# Reading the interface of a minibinder and a DUF2591 protein

A tryptophan stands out on one strand of the target, a DUF2591 domain-containing protein from Chelatococcus reniformis. Small nonpolar residues and a methionine lie nearby, along with a loop bearing a tyrosine and several acidic side chains.

Target sequence: MTSDPQALRATVEASRGPLDDETLGRVICAIMGVEFSRAPAWGSDKQIAVYGQHDSTPVWHGPRHLAPDVSIDAAVGLVERGRPGWRWVVDSDGMAALWSTDETGYAAGEEPCTSPALALIAALLRAKEAEHDA

Starting minibinder, 69 residues: SEEPTPEDKKISYKFKAVLLIVRAAGSEFMTEKRKKDVEKLVKKYEKVVEKYGLDAKEEIEIVKKELAN

Predicted complex (target, then binder):
């Protein structure tokens, strides 16, 4: 089941804290351009791995509290992986924006988010929406 | 009436995104290729500002100054 980046962005922008695990998995897969399969979590310190369809290697894995919806560093990692060559900026008001150095685009979410990490994710999803419009 | 339309919200947020980028990157972002698109966005946002009585003069001037650069 392919997740719609516009619907995922609306969920991210409406969130008041970290995403649930399935939503996080769908968001990461949408940004990476793969179809979401599953996001199993385990252990007392809660590890999570996100898998796309037909992949035995996770698209993302690590401690839940260091995942892209919580950690700015992890969210920037998604920018670097999902939009190579794009630059980013965040502010304290829950906004983020991305732009390409080759002038192919720029993107931001459509609502302020509760954290810079979520704002970066919303901007990445907005960039994916723009690909679908092209 | 007091709630902006979806189109006006998109214009407003797109302007705020451009403002954020301009503050961070200035002429690195505002290349000659982008100036025409940003000029159109500023004109659209000015209409939104007038329609809803927003206080955005300083923000608009920041972007306009970079356009003129």
């Amino acid at each position: 089941m392919t997740s719609d980046p516009q619907a995922l962005r609306a969920t991210v922008e409406a969130s008041r804290g970290p995403l649930d695990d399935e939503t996080l998995g769908r968001v990461i897969c949408a940004i990476m351009g793969v179809e979401f399969s599953r996001a199993p979590a385990w252990g007392s310190d809660k590890q999570i791995a996100v898998y796309g369809q037909h992949d035995s290697t996770p698209v993302w894995h690590g401690p839940r509290h260091l995942a892209p919806d919580v950690s700015i560093d992890a969210a920037v990692g998604l920018v670097e992986r999902g939009r190579p060559g794009w630059r980013w900026v965040v502010d304290s008001d829950g906004m983020a924006a991305l732009w390409s150095t080759d002038e192919t685009g720029y993107a931001a979410g459509e609502e302020p988010c509760t954290s810079p990490a979520l704002a970066l994710i919303a901007a990445l999803l907005r960039a994916k929406e723009a690909e679908h419009d092209a | 009436s007091e709630e902006p339309t979806p189109e006006d919200k998109k214009i407003s947020y797109k302007f705020k995104a451009v403002l954020l980028i301009v503050r961070a990157a200035g002429s690195e972002f505002m290349t000659e290729k982008r100036k025409k698109d940003v000029e159109k966005l500023v004109k659209k946002y000015e209409k939104v500002v007038e329609k809803y009585g927003l206080d955005a003069k300083e923000e608009i001037e920041i972007v306009k100054k970079e356009l003129a650069n």

The complexes described here are models, and every binding outcome is predicted from them rather than measured. Each round mutates the baseline, meaning the best design so far. Residues numbered up to 69 are the binder's, and all higher numbers are the target's.

## Helix 1 and the loop to helix 2

True or false: Y13H, A25N, F29L and R34F together change predicted binding very little? Binder Y13 rests against target M95 and G109 through P112, and hydrogen-bonds to the E111 backbone. A25 meets W99, F29 meets W99 and Y106, and R34 hydrogen-bonds to the backbone of S100 and G105.

False; predicted binding deteriorates sharply, and the model cannot place the binder reliably. Losing the arginine's hydrogen bonds and reducing aromatic surface could both contribute.

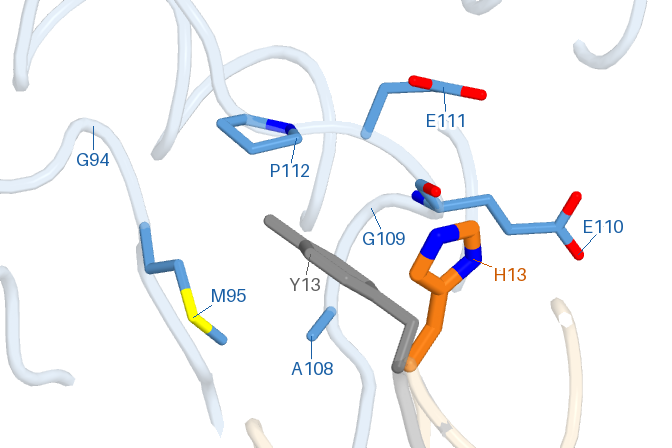
Y13H near target M95 and G109 through P112, overlaid on the earlier pose, with the old side chain gray, the new one orange and target residues blue. In every panel, a dashed line is a polar contact in that particular model; the text counts only contacts that most of the models share.

How do Y13A, L20M and R34A alter the interaction? Besides Y13 and R34, this round changes L20, which lies against target V89, D91, M95 and A96.

The predicted interaction is greatly diminished. M20 adds V90, but A13 keeps only E110 and A34 holds nothing. The binder shifts, gaining salt bridges from K16 to D91 and D93 while losing the one from E28 to R87. The two alanines probably remove too much anchoring surface.

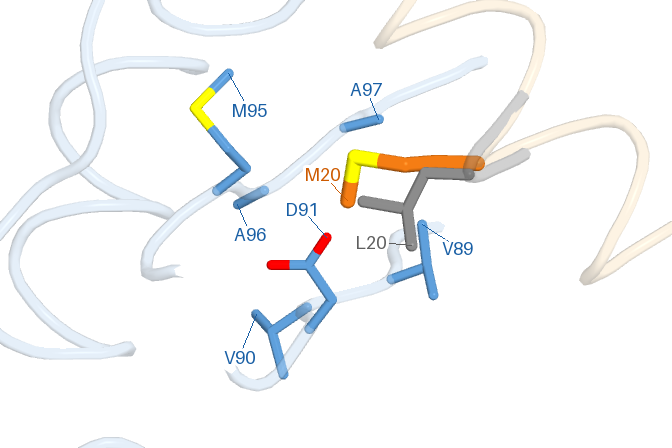
L20M beside target V89, V90, D91, M95 and A96.

Are K14H, K16M, E28D and R34A likely to harm binding? K14 touches target Y106, K16 touches M95, E28 pairs with R87, and R34 bonds to the loop backbone.

Yes, the prediction is worse. H14 hydrogen-bonds to Y106 and M16 retains M95, but D28 and A34 lose their partners, presumably for lack of reach. The binder shifts, and F29 trades Y106 for T101.

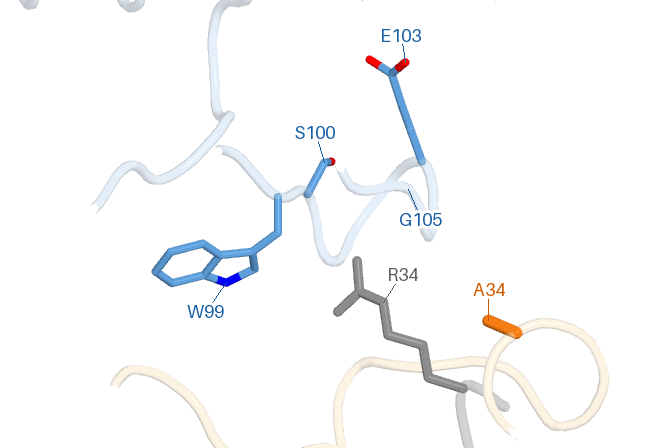
R34A near target W99, S100, E103 and G105.

What is the predicted effect of P4I, F29P and A56G? Of these three loop residues, only F29 steadily engages the target, at W99 and Y106.

Negative. P29 merely grazes E103, and K14 and V18 also lose Y106. Removing the aromatic ring is the likeliest cause, although the other mutations could affect the binder's fold.

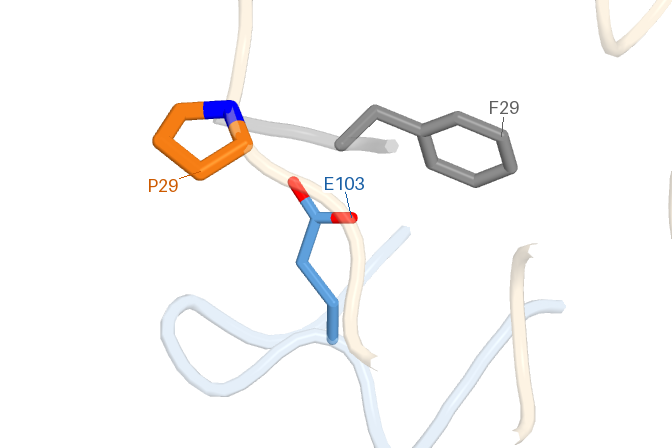
F29P near target E103, with the old binder overlaid on the new pose.

## Around the target's M95 and V89

True or false: Y13V, A25L and R34V leave predicted binding much as it is? Y13 spans target M95 and G109 through P112, A25 sits against W99, and R34 reaches S100 and G105.

False; predicted binding falls steeply, with no dependable placement. Valine offers neither a broad ring nor a hydrogen-bonding side chain, and leucine may crowd W99.

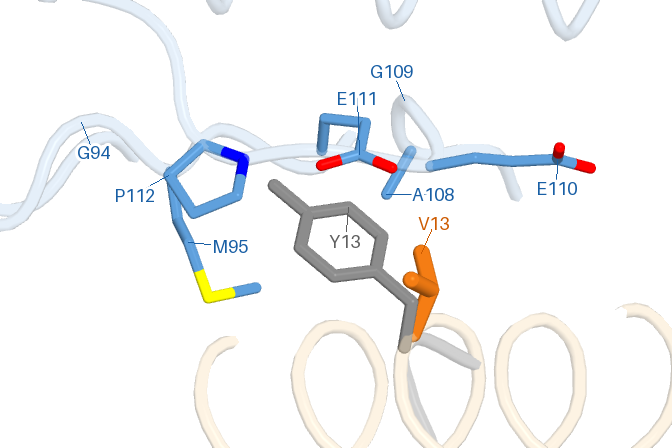
Y13V near target M95 and G109 through P112, overlaid on the earlier pose.

What do Y13F, A17Y, L20F and E28R do to the interaction? A17 lightly brushes target M95, A97 and A108. Y13 and L20 both touch M95, and E28 pairs with R87.

The modelled interaction is much weaker, and its geometry is uncertain. The new rings at 17 and 20 may overfill the space against the strands, while R28 would bring a positive charge toward R87.

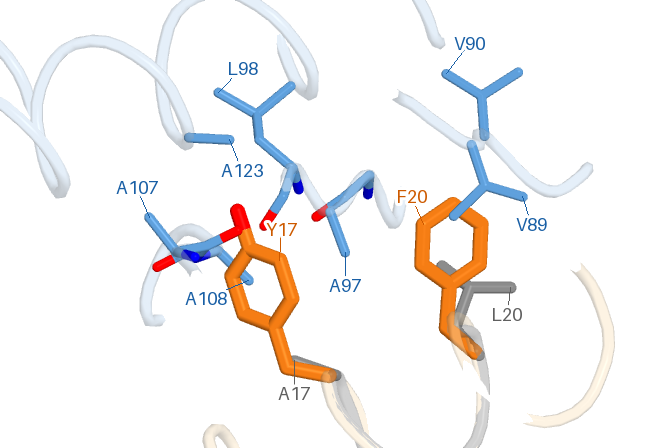
A17Y and L20F near target V89, A96, A97 and A108, overlaid on the earlier pose.

Would K14S, K16R and A17S be expected to harm binding? K14 contacts target Y106, K16 contacts M95, and A17 just reaches M95, A97 and A108.

No, they are predicted to be about neutral, and the baseline stays. S14 lets go of Y106, while R16 and S17 keep their predecessors' contacts. The lysine at 14 appears dispensable, and serine is probably small enough to fit at 17.

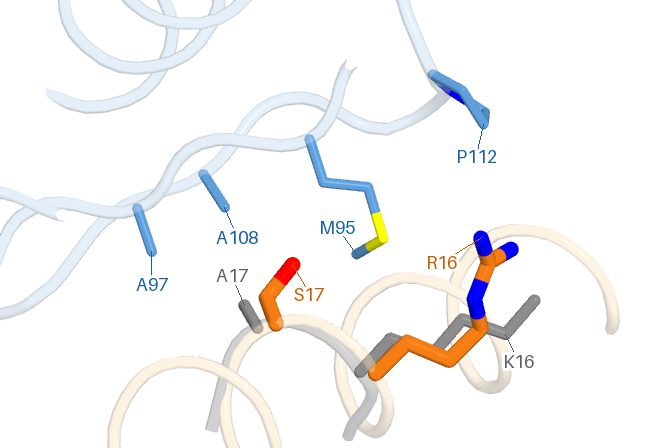
A17S and K16R beside target M95, A97, A108 and P112.

What verdict describes the predicted effect of K16Y, A24I and E28Q? The original residues meet target M95, V89 and R87, respectively.

Negative, and strongly so. Y16 loses M95, I24 still touches V89, and Q28 makes a hydrogen bond to R87 in place of the salt bridge. Lost charge pairing may combine with the bulkier isoleucine holding the helix away from the strand.

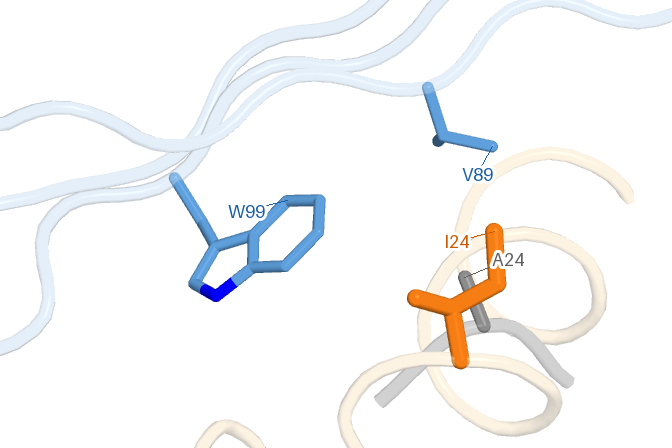
A24I beside target V89 and W99.

## Around the target's W99 and Y106

True or false: Y13N, I21F and K33N make little difference to predicted binding? Y13 covers target M95 and G109 through P112, I21 nestles among A97, W99 and Y106, and K33 touches E103.

False; predicted binding deteriorates greatly, and no trustworthy arrangement emerges. Asparagine gives up the ring at 13, and phenylalanine may be too large for the space at 21.

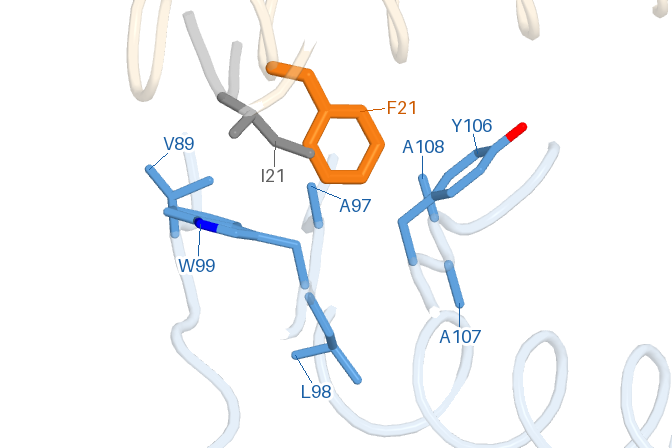
I21F among target A97, W99, Y106 and A108.

How is the interaction changed by A17F, I21Q, F29Y and K33R? A17 skims target M95, A97 and A108, I21 and F29 share W99 and Y106, and K33 meets E103.

It is predicted to be greatly diminished, without a credible binding position. Likely liabilities are the ring at 17 and a polar amide in the nonpolar patch at 21. The milder F29Y and K33R cannot be judged separately.

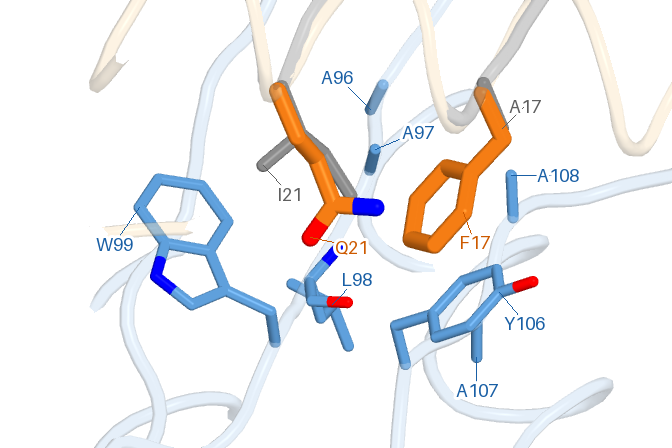
I21Q and A17F near target A97, W99, Y106 and A108, overlaid on the earlier pose.

Are K14L, L20I, E28R and F29T likely to be harmful? K14 touches target Y106, L20 lies along V89, D91, M95 and A96, E28 pairs with R87, and F29 covers W99 and Y106.

Yes, predicted binding is far poorer, and the model settles on no convincing complex. Charge reversal at 28 and loss of the ring at 29 are plausible causes, so little can be concluded about L20I.

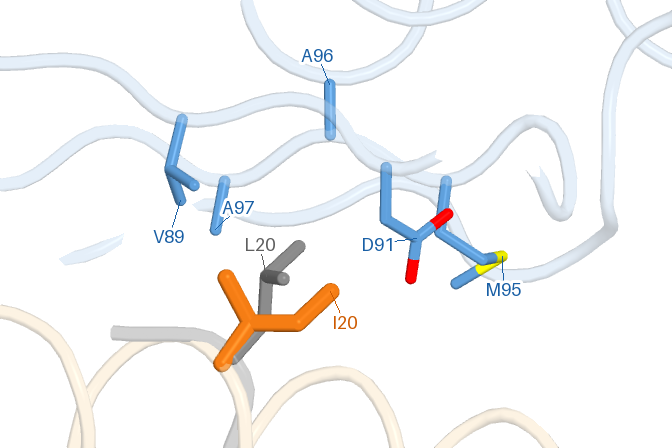
L20I beside target V89, D91, M95 and A96.

How do Y13W, A17M, V18E and A25N affect predicted binding? Y13 and A17 lie by target M95, V18 touches Y106, and A25 touches W99.

Negatively, by a wide margin, and the binder's placement is unreliable. Larger residues at 13 and 17 may compete for room, while E18 and N25 put polar groups against aromatic surfaces.

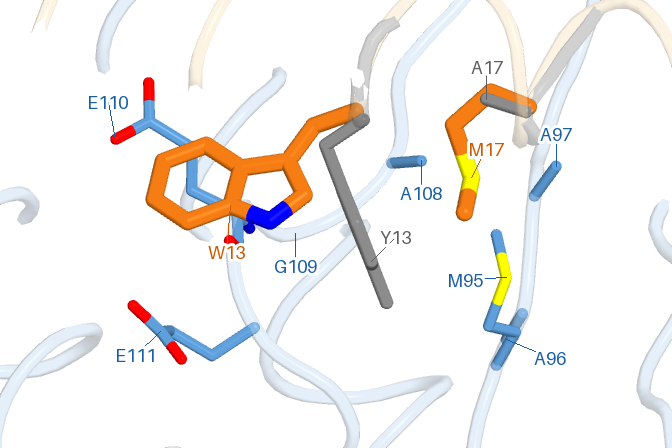
Y13W and A17M near target M95, A97, A108 and E111, overlaid on the earlier pose.

## From the strands to the S100 loop

True or false: Y13F, L20M and I21V hardly change predicted binding? Y13 lies on target M95 and G109 through P112, with a hydrogen bond to E111. L20 meets V89, D91, M95 and A96, and I21 meets A97, W99 and Y106.

False; predicted binding improves, and all three mutations enter the baseline. F13 keeps the ring's contacts without the hydrogen bond, and M20 adds V90. V21 retains only W99, and K14 slips back from Y106. Flexible methionine and smaller valine may let the helix seat better, though none of the three can take sole credit. Y13F and L20M each appeared earlier in losing combinations, which shows how companions can mask a usable mutation.

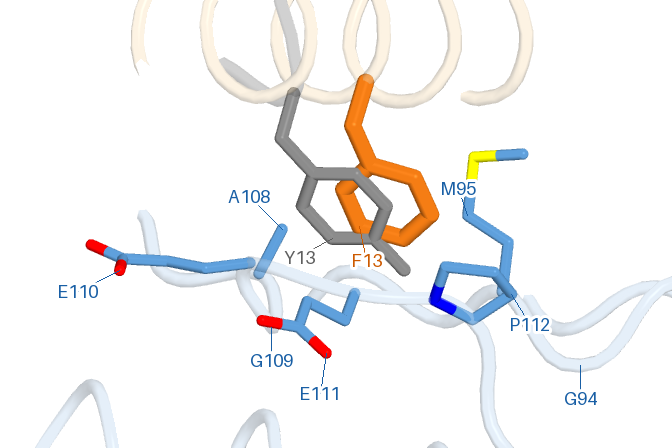
Y13F beside target M95 and G109 through P112.

How do V21Q, A25Q, F29L and R34K alter the new baseline's interaction? All four original residues touch target W99. F29 also meets Y106, and R34 bonds to the backbone of S100 and G105.

The predicted interaction is severely diminished, with no reliable structure. The glutamines probably disturb the nonpolar cover over W99, and lysine keeps arginine's charge without its broad hydrogen-bonding group.

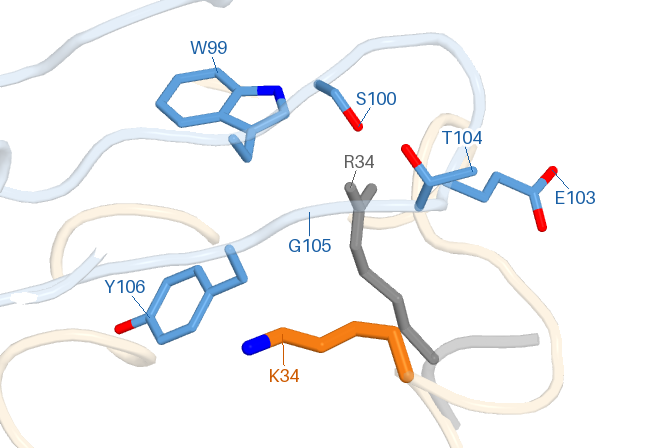
R34K near target W99, S100, E103 and G105, overlaid on the earlier pose.

Is binding likely to suffer from K16S, E28D, F29W and R34Y? K16 touches target M95, E28 pairs with R87, F29 meets W99 and Y106, and R34 links W99, S100 and G105.

Yes, the predicted loss is large. S16 and D28 disengage, and W29 and Y34 contact only Y106. V21 gains Y106, but K10 loses its salt bridge to E110, and T31 and K33 no longer lie against E103. Extra aromatic bulk apparently cannot replace the lost polar links and W99 contacts.

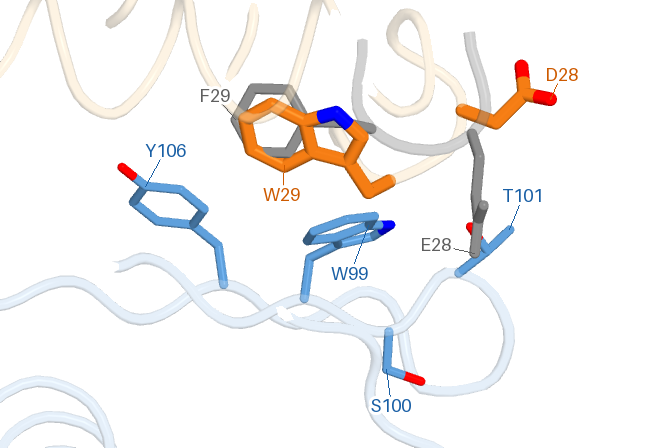
F29W and E28D near target W99, T101 and Y106, with the old binder overlaid on the new pose.

## Binder position 17 and its neighbors

What is the predicted effect of K14N, A17V, V18I and T31N? K14 and V18 now only brush target Y106, A17 rests on M95, and T31 touches and hydrogen-bonds to E103.

Positive, and all four are carried forward. N14 has no lasting contact, V17 keeps M95, I18 settles against Y106, and N31 bonds to the E103 backbone. K33 moves from E103 to T104, R34 adds T104 and a backbone bond to E103, and F13 loses G109. Modest growth on helix 1 and a closer grip on the target loop may both help.

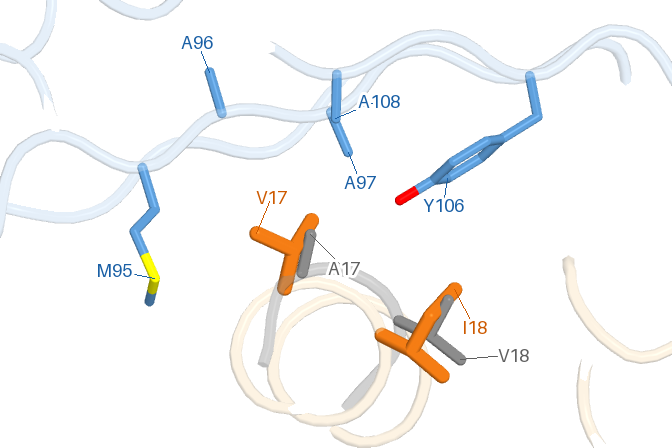
A17V and V18I beside target M95, A97, Y106 and A108.

True or false: V17K, M20L and K40E leave predicted binding nearly unchanged? V17 touches target M95, M20 spans V89 through D91 plus M95 and A96, and K40 lies outside the interface.

False; predicted binding deteriorates. K17 leaves M95 for A108 and a hydrogen bond to the G109 backbone. L20 loses V90 and A96, and E40 stays out of contact. The new bond seemingly does not repay the lost packing on the strands.

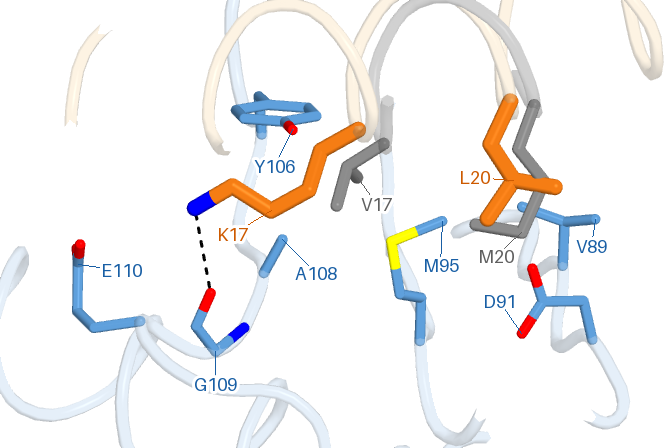
M20L and V17K near target V89, D91, M95, A108 and G109.

How do P4I, F13Y, V17P and K33E alter the interaction? P4 makes no regular contact, F13 meets target M95 and E110 through P112, V17 touches M95, and K33 touches T104.

The predicted interaction is diminished. I4 remains uninvolved, Y13 loses M95, P17 touches M95 and A108, and E33 keeps T104, while M20 loses A96. Proline may distort helix 1, and glutamate may be unwelcome near the acidic loop.

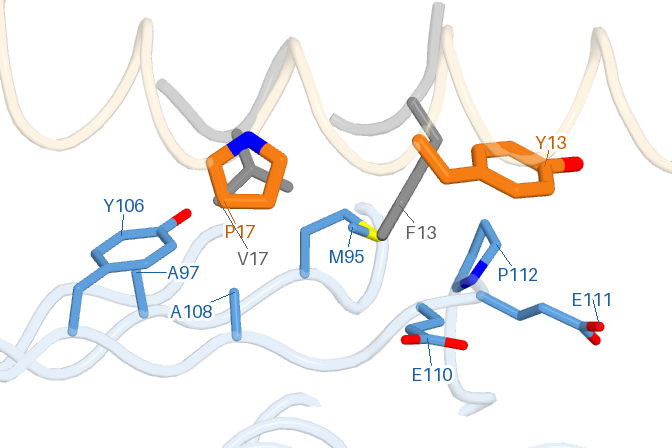
F13Y and V17P beside target M95, A108 and E110 through P112.

## What this target wants from a binder

The best design carries Y13F, K14N, A17V, V18I, L20M, I21V and T31N. It is predicted to bind far better than the starting design, with a confidently modelled interface.

Final sequence: SEEPTPEDKKISFNFKVILMVVRAAGSEFMNEKRKKDVEKLVKKYEKVVEKYGLDAKEEIEIVKKELAN

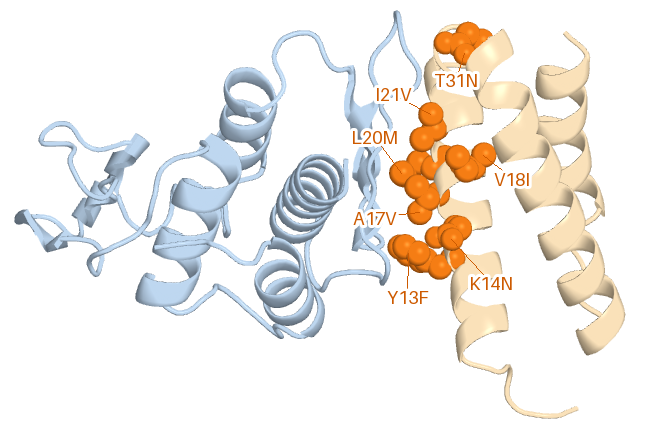
The final complex, with the target pale blue, the binder pale orange and side chains that differ from the start as orange spheres.

Every round changes several residues, so preferences at single positions are inferences. Along helix 1, the predictions favor a close nonpolar fit: phenylalanine at 13 against target M95 and E110 through P112, valine at 17 against M95, isoleucine at 18 against Y106, and methionine at 20 across the strands. Small residues suit the rest of this face, with V21 and A25 against W99 and A24 against V89.

Beyond the helix, they favor phenylalanine at 29 against W99 and Y106, and glutamate at 28, which is long enough to pair with R87. Arginine at 34, joined by asparagine at 31, hydrogen-bonds to the backbone of the target loop. K10 pairs with E110, while position 14 seems to need no contact.

The predictions disfavor combinations that strip the ring from 13, put large side chains or proline at 17, place an aromatic or polar residue at 21, enlarge 24 or 25, or replace E28, F29 or R34.